# Tuning a minibinder against a PucR family regulator

Our target is a PucR family transcriptional regulator from Nocardioides faecalis, possibly just one domain of it.

Target sequence: MPPTFARIRRDLGRLLAGDGSLATAAVPGEAGQLREVLVVPLTVRSHTADDAEIRLLIEATVSHAHGGRIDRAELERIALGVVVPAAAAWVRRHPLSELQTAIDANPTLPAVEETARDQVAALGGDLVALTLVAGEHLLLSPSAEVIDGAR

Starting minibinder: SENFFEFLKSKAKALAKESIEKAEEFLESLTSMLEERAKEGEISKREQRKIAFLLLRILDIVEEAKREQQQ

This is the structural model for those sequences.
């Protein structure tokens, strides 16, 4: 039997990871028209400008710029290669308090979406939406928890 | 809700201080429950991923507590 922590981590990793989900979205400017989109879950780990570790679970909704049948592998690769670095860079440029304020104000992460949109388009994709599913800035070092407790 | 996840994290921390084994049992039970609900279609994929994401963070906290107690 593998150790208990390793088993739990493996099981949770399987439940967190997974293929993107097919969905439909309205075509901008064409009433009643729908297109296929892929909702891609992305995990981002980065440090804020004030050196706090933050982890985000983001869903990127993407499609092909040219339309047509969804190529899952291509769209997942585009989302991973563009949105994760854009989100990580956004985290690095801001202190934790500003990130928390921005997330509370608008969980669609508009600064990240603006940065990522052109690059997704350059790769033949269309970034339809971003949404923050969960944010965790609570991977505190054991020293940080001890300091809080000592107060 | 967010408050519920903060409750789970706080409980895991408290259990880890009492006994790492109890914190492990707690996380294993939550993981098993998540798997069952996902298999039966009782939660959406977004909810499944969100809960797994949180539990992985709580697992990191418990593992760190274990490392500190073994030093």
């Amino acid at each position: 039997m593998p150790p208990t922590f390793a088993r739990i981590r493996r099981d949770l990793g399987r439940l967190l990871a997974g293929d993107g989900s097919l969905a439909t979205a309205a075509v901008p400017g064409e009433a009643g028209q729908l297109r296929e989109v892929l909702v891609v879950p992305l995990t981002v780990r980065s440090h804020t400008a004030d050196d706090a570790e933050i982890r985000l679970l983001i869903e990127a909704t993407v499609s092909h710029a040219h339309g047509g049948r969804i190529d899952r592998a291509e769209l997942e690769r585009i989302a991973l290669g563009v949105v994760v670095p854009a989100a990580a860079a956004w985290v690095r440029r801001h202190p934790l308090s500003e990130l928390q304020t921005a997330i509370d104000a608008n969980p669609t992460l508009p600064a990240v979406e603006e940065t990522a949109r052109d690059q997704v388009a350059a790769l033949g994709g269309d970034l339809v939406a971003l949404t923050l599913v969960a944010g965790e800035h609570l991977l505190l070092s054991p020293s940080a928890e001890v300091i809080d407790g000592a107060r | 809700s967010e408050n519920f996840f903060e409750f789970l994290k706080s409980k895991a921390k408290a259990l880890a201080k009492e006994s790492i084994e109890k914190a492990e049992e707690f996380l294993e039970s939550l993981t098993s429950m998540l798997e069952e609900r996902a298999k039966e279609g009782e939660i959406s994929k977004r909810e499944q991923r969100k809960i797994a994401f949180l539990l992985l963070r709580i697992l990191d906290i418990v593992e760190e507590a274990k490392r500190e107690q073994q030093q």

Nothing here is measured in a lab: every structure and every outcome is a computed prediction.

## 1. R49F and L56I

We begin with R49F and L56I, in the binder's third helix. Together they score far below our baseline, the starting design. Arg49 originally lies against the target's Leu16 and Pro41 and hydrogen-bonds to its Asp19 backbone, while binder Leu56 touches target Arg9 and Leu12. The variant cannot be placed reliably, so we have no new contacts to read.

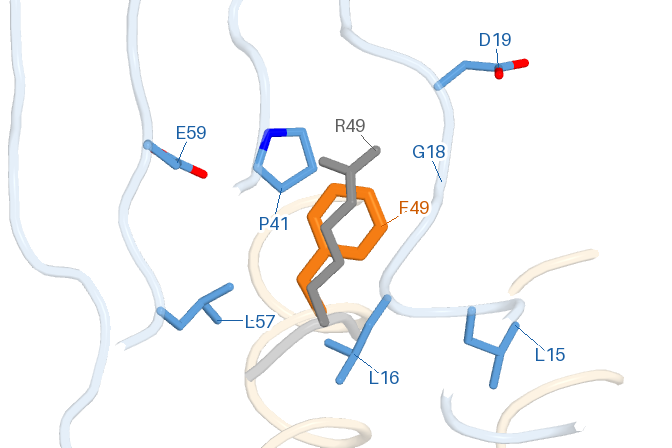
R49F near target Leu16, Asp19 and Pro41, with the old side chain gray, the new one orange and target residues blue. Dashes in these pictures mark polar contacts in a single prediction; only those that persist from model to model count as bonds in the text.

## 2. E24L

Next comes E24L, in the second helix, and it scores level with the baseline. The glutamate rests on the target's Thr4 and Phe5; leucine keeps both and adds Pro3 and Ile8. A greasy side chain suits those neighbors, yet the extra contact brings no predicted benefit, so we keep glutamate.

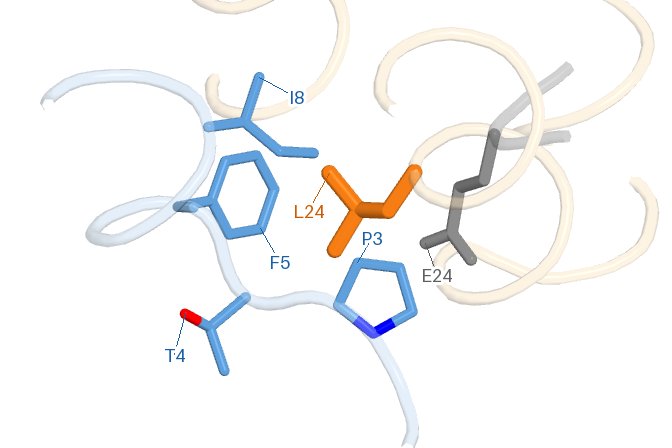
E24L beside target Pro3, Thr4, Phe5 and Ile8.

## 3. E6Q and R49F

Pairing E6Q with R49F is predicted to diminish binding sharply. Binder Glu6, in the first helix, has no stable contact to lose, whereas Arg49 does. Again the binder finds no dependable position. Suspicion falls on the change shared with step 1, though we have not isolated it.

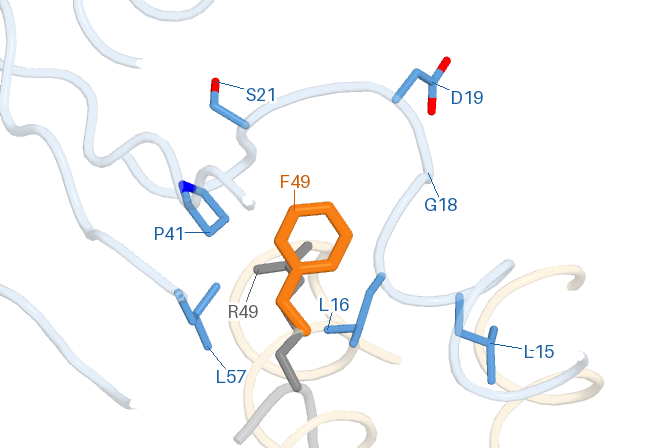
R49F near target Leu16, Asp19 and Pro41.

## 4. E28Y and R46N

With E28Y and R46N, the design scores far below the baseline. Binder Glu28, in the second helix, forms a salt bridge with target Arg7, and binder Arg46, in the third, forms one with target Glu59. Tyrosine keeps only a contact with target Ile8, and asparagine hardly reaches Glu59. Arg49 also loses its backbone hydrogen bond. Removing two charge pairs plausibly explains the drop, but we cannot divide the blame.

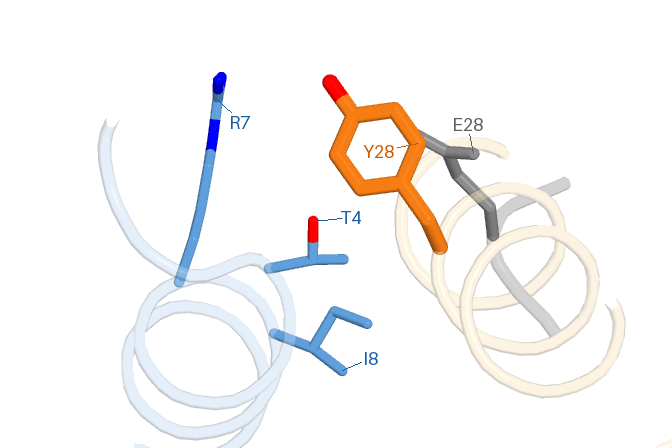
E28Y beside target Thr4, Arg7 and Ile8.

## 5. R46V and E64M

R46V with E64M is predicted to diminish binding. Valine is short and uncharged, so it merely grazes the target's Glu59 and Val133, where arginine packs and pairs its charge. Further along the third helix, Met64 brushes target Leu140 from a previously idle position. The missing salt bridge is the likelier cause.

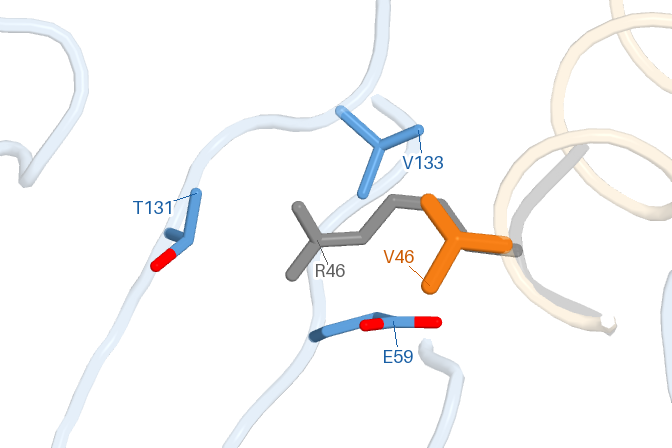
R46V facing target Glu59, Thr131 and Val133.

## 6. F53N

Now a single change, F53N, which scores below the baseline. In the middle of the third helix, the phenylalanine covers target Leu16, Arg55, Leu56, Leu57, Ala134 and Gly135. Asparagine covers less but hydrogen-bonds to target Arg55 and Glu136. Nearby, binder Arg49 switches hydrogen-bond partners, and binder Asp60 loses its salt bridge to Arg55. The new polar bonds apparently cannot repay the loss of a broad hydrophobic contact.

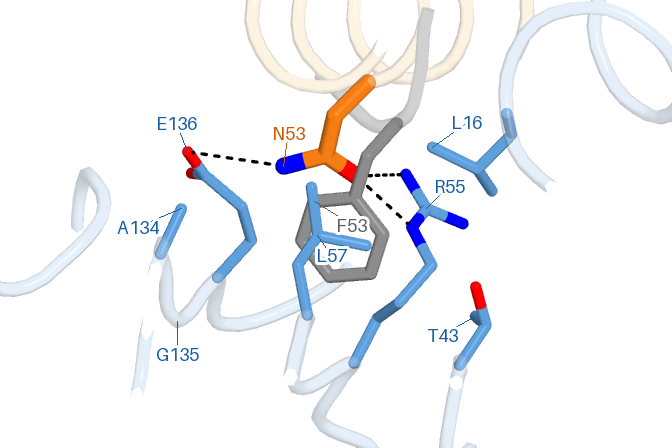
F53N among target Leu16, Arg55, Leu57, Ala134 and Glu136.

## 7. R49M

For R49M, we see a steep predicted fall in binding. Methionine still lies against the target's Leu16 and Pro41, but it has no donor for the Asp19 backbone. Touching those two hydrophobic residues seems insufficient without some further hold on the target.

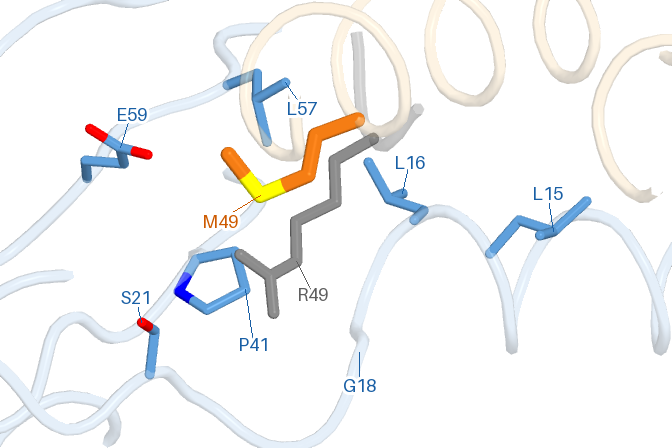
R49M near target Leu16, Ser21 and Pro41.

## 8. R57D and E63I

R57D and E63I, both in the third helix, leave predicted binding about where it is. Binder Arg57 sits uncomfortably near the target's Arg55. Aspartate turns that repulsion into a salt bridge, but now meets a like charge in target Glu136. Meanwhile, Ile63 gives up glutamate's salt bridge to target Arg9, keeps Phe5 and adds Met1. Gains and losses may cancel, and we keep neither change.

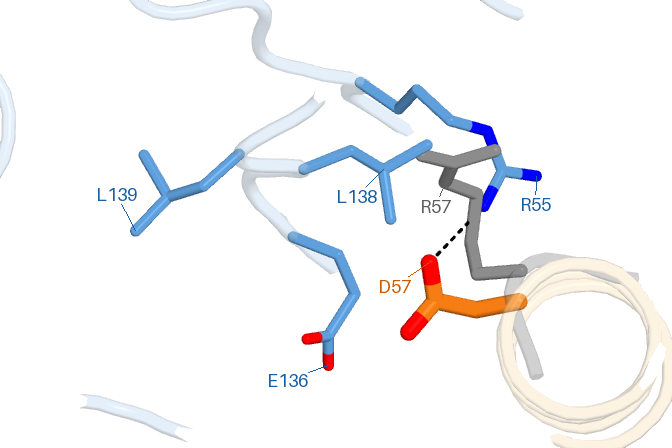
R57D with target Arg55, Glu136 and Leu139.

## 9. F53S

What about F53S? It is predicted to diminish binding. Like asparagine, serine hydrogen-bonds to the target's Arg55 and Glu136, but of the ring's packing only target Leu57 remains. The binder's Asp60 again loses Arg55. Both small polar replacements suggest that this patch prefers to be covered by something large and hydrophobic.

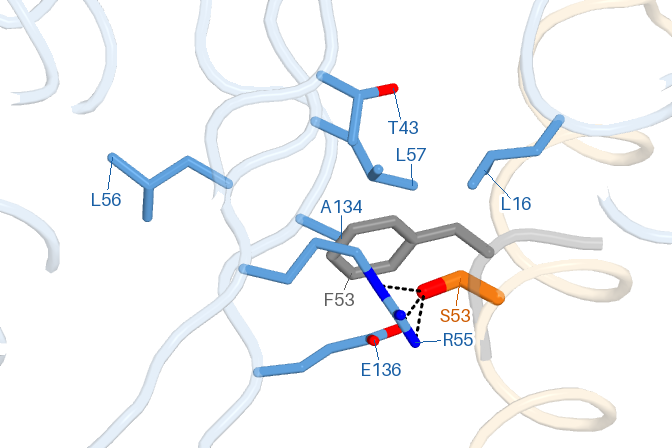
F53S among target Leu16, Arg55, Leu57 and Glu136.

## 10. L55N

L55N, in the binder's third helix, scores on a par with the baseline. Leucine and asparagine both touch target Leu12. Because a polar substitute serves about as well, this contact probably contributes little as a hydrophobic anchor. Leucine stays.

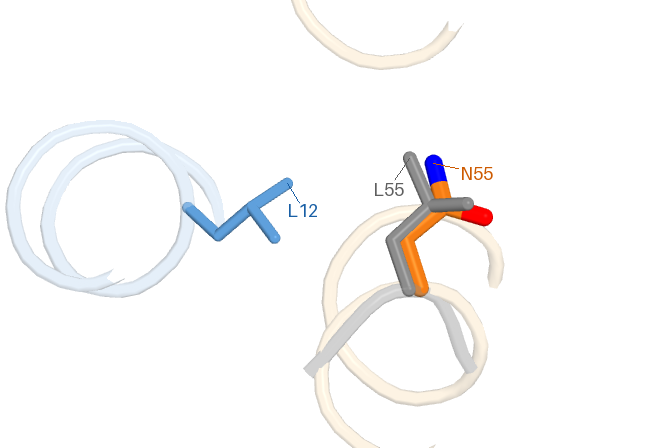
L55N next to target Leu12.

## 11. R49F

Here is R49F by itself, and it scores far below the baseline. The arginine's hydrogen bond is no longer possible, and no trustworthy arrangement emerges to show what the ring does instead. This change alone is therefore enough to account for steps 1 and 3, which leaves the effects of L56I and E6Q unknown.

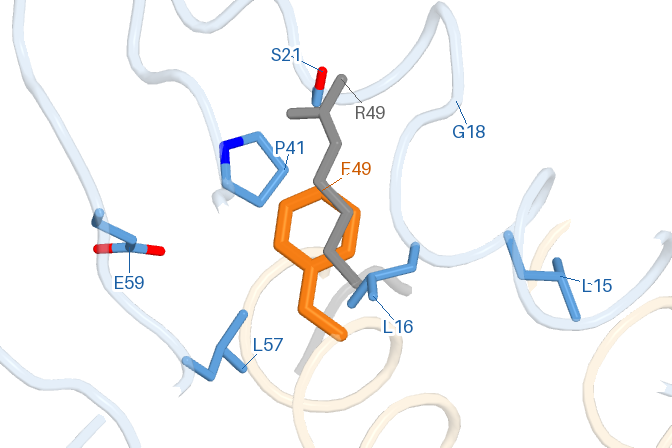
R49F near target Leu16, Pro41 and Glu59.

## 12. R46S and E63L

Combining R46S and E63L is predicted to diminish binding. Ser46 offers target Glu59 only a hydrogen bond in place of a salt bridge. Leu63 touches target Met1 and Phe5 but cannot pair with Arg9. Other grips loosen too, including binder Asp60 on target Arg55 and binder Lys66 on Phe5. Either change could contribute.

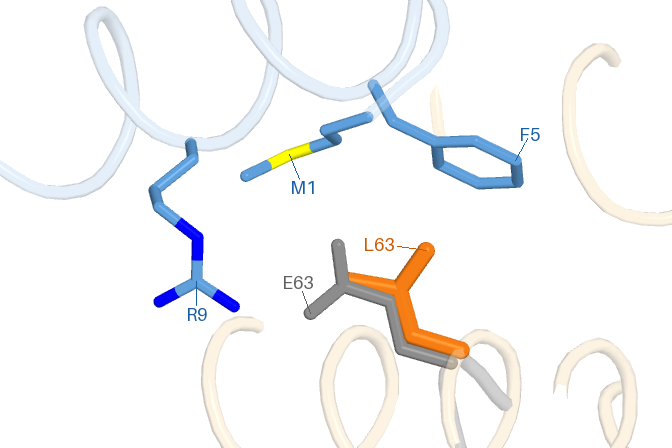
E63L beside target Met1, Phe5 and Arg9.

## 13. E24L and K50Y

E24L together with K50Y scores below the baseline. Leu24 makes the same contacts as in step 2, where it is neutral, so we suspect the tyrosine. In the third helix, Lys50 lies on target Val133, while Tyr50 touches Ala134 instead. That small shift does not clearly explain the decline.

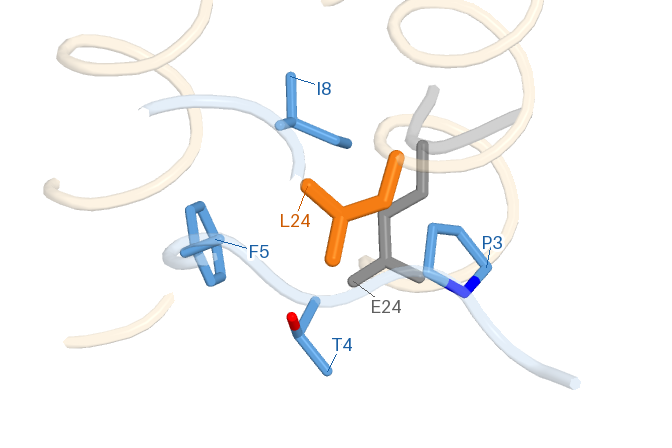
E24L against target Pro3, Thr4, Phe5 and Ile8.

## 14. R49K

R49K conserves the charge and is predicted to diminish binding greatly. Lysine retains target Leu16 and Pro41 but misses the Asp19 backbone, and binder Lys50 slips off target Val133. Positive charge is evidently not enough. Arginine's longer reach and flat, hydrogen-bonding tip probably supply a hold that lysine lacks.

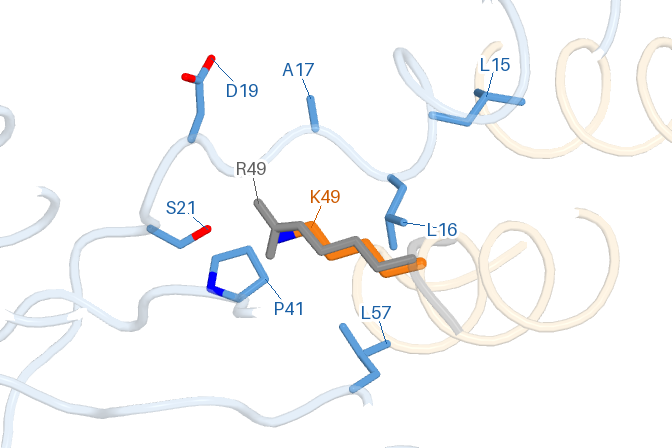
R49K near target Leu16, Asp19 and Pro41.

## 15. E24K and E36K

Two charge reversals in the second helix, E24K and E36K, make no appreciable difference to predicted binding. Lys24 rests on target Thr4 and Phe5 just as glutamate does, and binder position 36 has no lasting contact either way. With no charged partner in play, the sign seems to matter little. The baseline stands.

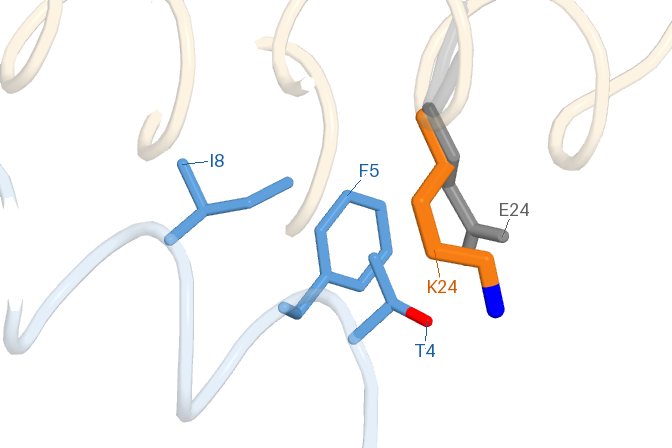
E24K beside target Thr4, Phe5 and Ile8.

## 16. K9F and R46K

The variant carrying K9F and R46K scores below the baseline. In the first helix, Lys9 forms a salt bridge with target Glu136, and phenylalanine replaces it with no stable contact. Lys46 still touches target Glu59 and Val133, but without arginine's salt bridge. Once more, two charge pairs vanish together, and either loss may matter.

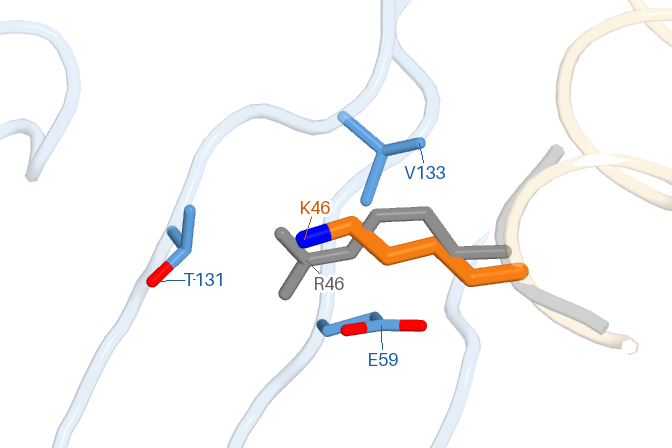
R46K facing target Glu59, Thr131 and Val133.

## 17. E24L and I61M

With E24L and I61M, predicted binding is essentially unchanged. Leu24 again spreads onto target Pro3 and Ile8, while position 61, in the third helix, has no persistent contact before or after. The binder shifts on the target without any advantage, so we are still working from the starting design.

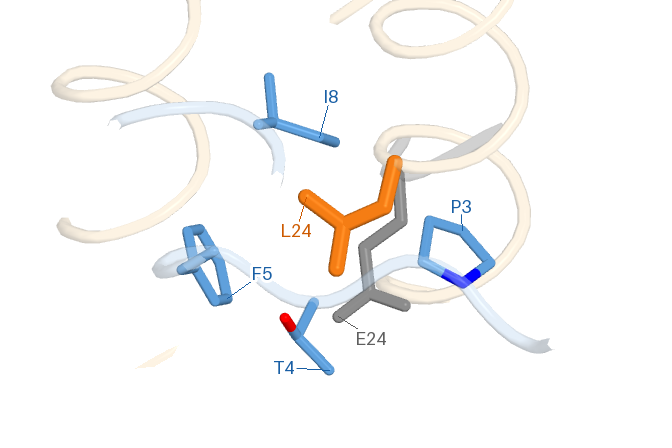
E24L near target Pro3, Thr4, Phe5 and Ile8.

## 18. R57N

R57N is predicted to boost binding. Replacing the binder's arginine removes the like charge beside target Arg55, and asparagine hydrogen-bonds to that residue while still touching Glu136. Binder Lys50 also picks up target Ala134. Recall that aspartate in step 8 trades one repulsion for another. A neutral amide can sit between opposite charges and repel neither, which probably explains the gain. This becomes our baseline.

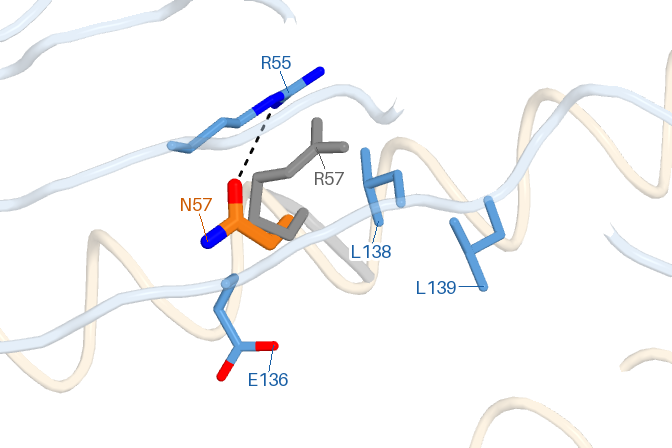
R57N with target Arg55, Glu136 and Leu139.

## 19. R49W and A65I

Adding R49W and A65I gives a design that scores above the new baseline. Tryptophan gives up the Asp19 hydrogen bond but keeps target Leu16 and Pro41 and extends across Gly20, Ser21, Val39 and Glu59. Binder Phe53 also gains contact with target Leu16 and Thr43. Position 65, in the third helix, makes no steady contact as either residue.

The broad indole plausibly supplies the extra hold that methionine and lysine lack, and that the smaller phenylalanine ring may be unable to provide. But tryptophan is tested only alongside Ile65 and Asn57, so we cannot credit it alone. We keep both changes.

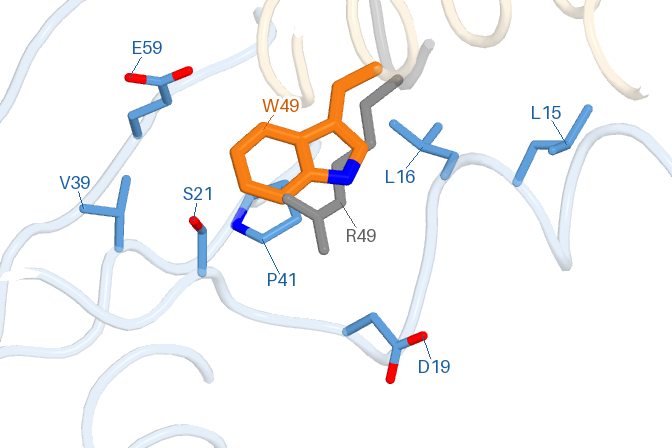
R49W among target Leu16, Ser21, Val39, Pro41 and Glu59.

## What this target wants

Our best design carries R57N, R49W and A65I. It scores far above the start, and its interface is predicted with confidence.

Final sequence: SENFFEFLKSKAKALAKESIEKAEEFLESLTSMLEERAKEGEISKREQWKIAFLLLNILDIVEEIKREQQQ

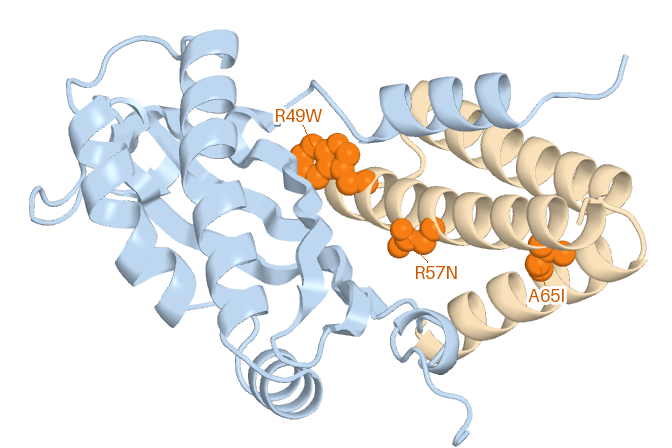
The final complex, with the target pale blue, the binder pale orange and the side chains that differ from the start as orange spheres.

The predictions favor an interface carried by the binder's third helix. Position 53 wants a large hydrophobic side chain such as phenylalanine over target Leu16 and Leu57, rather than a small polar one. Position 49 appears to need either arginine's backbone hydrogen bond or tryptophan's wide coverage; phenylalanine, methionine and lysine are the ones to avoid. At position 57, between target Arg55 and Glu136, a neutral hydrogen-bonding side chain is favored.

Around that core, the predictions favor keeping binder Arg46 paired with target Glu59, since every variant replacing it scores lower, although each includes a second change. On thinner evidence, they favor retaining binder Lys9, Glu28 and Lys50. Binder positions 24 and 55 tolerate the substitutions we try, and extra hydrophobic contact at 24 earns no predicted gain.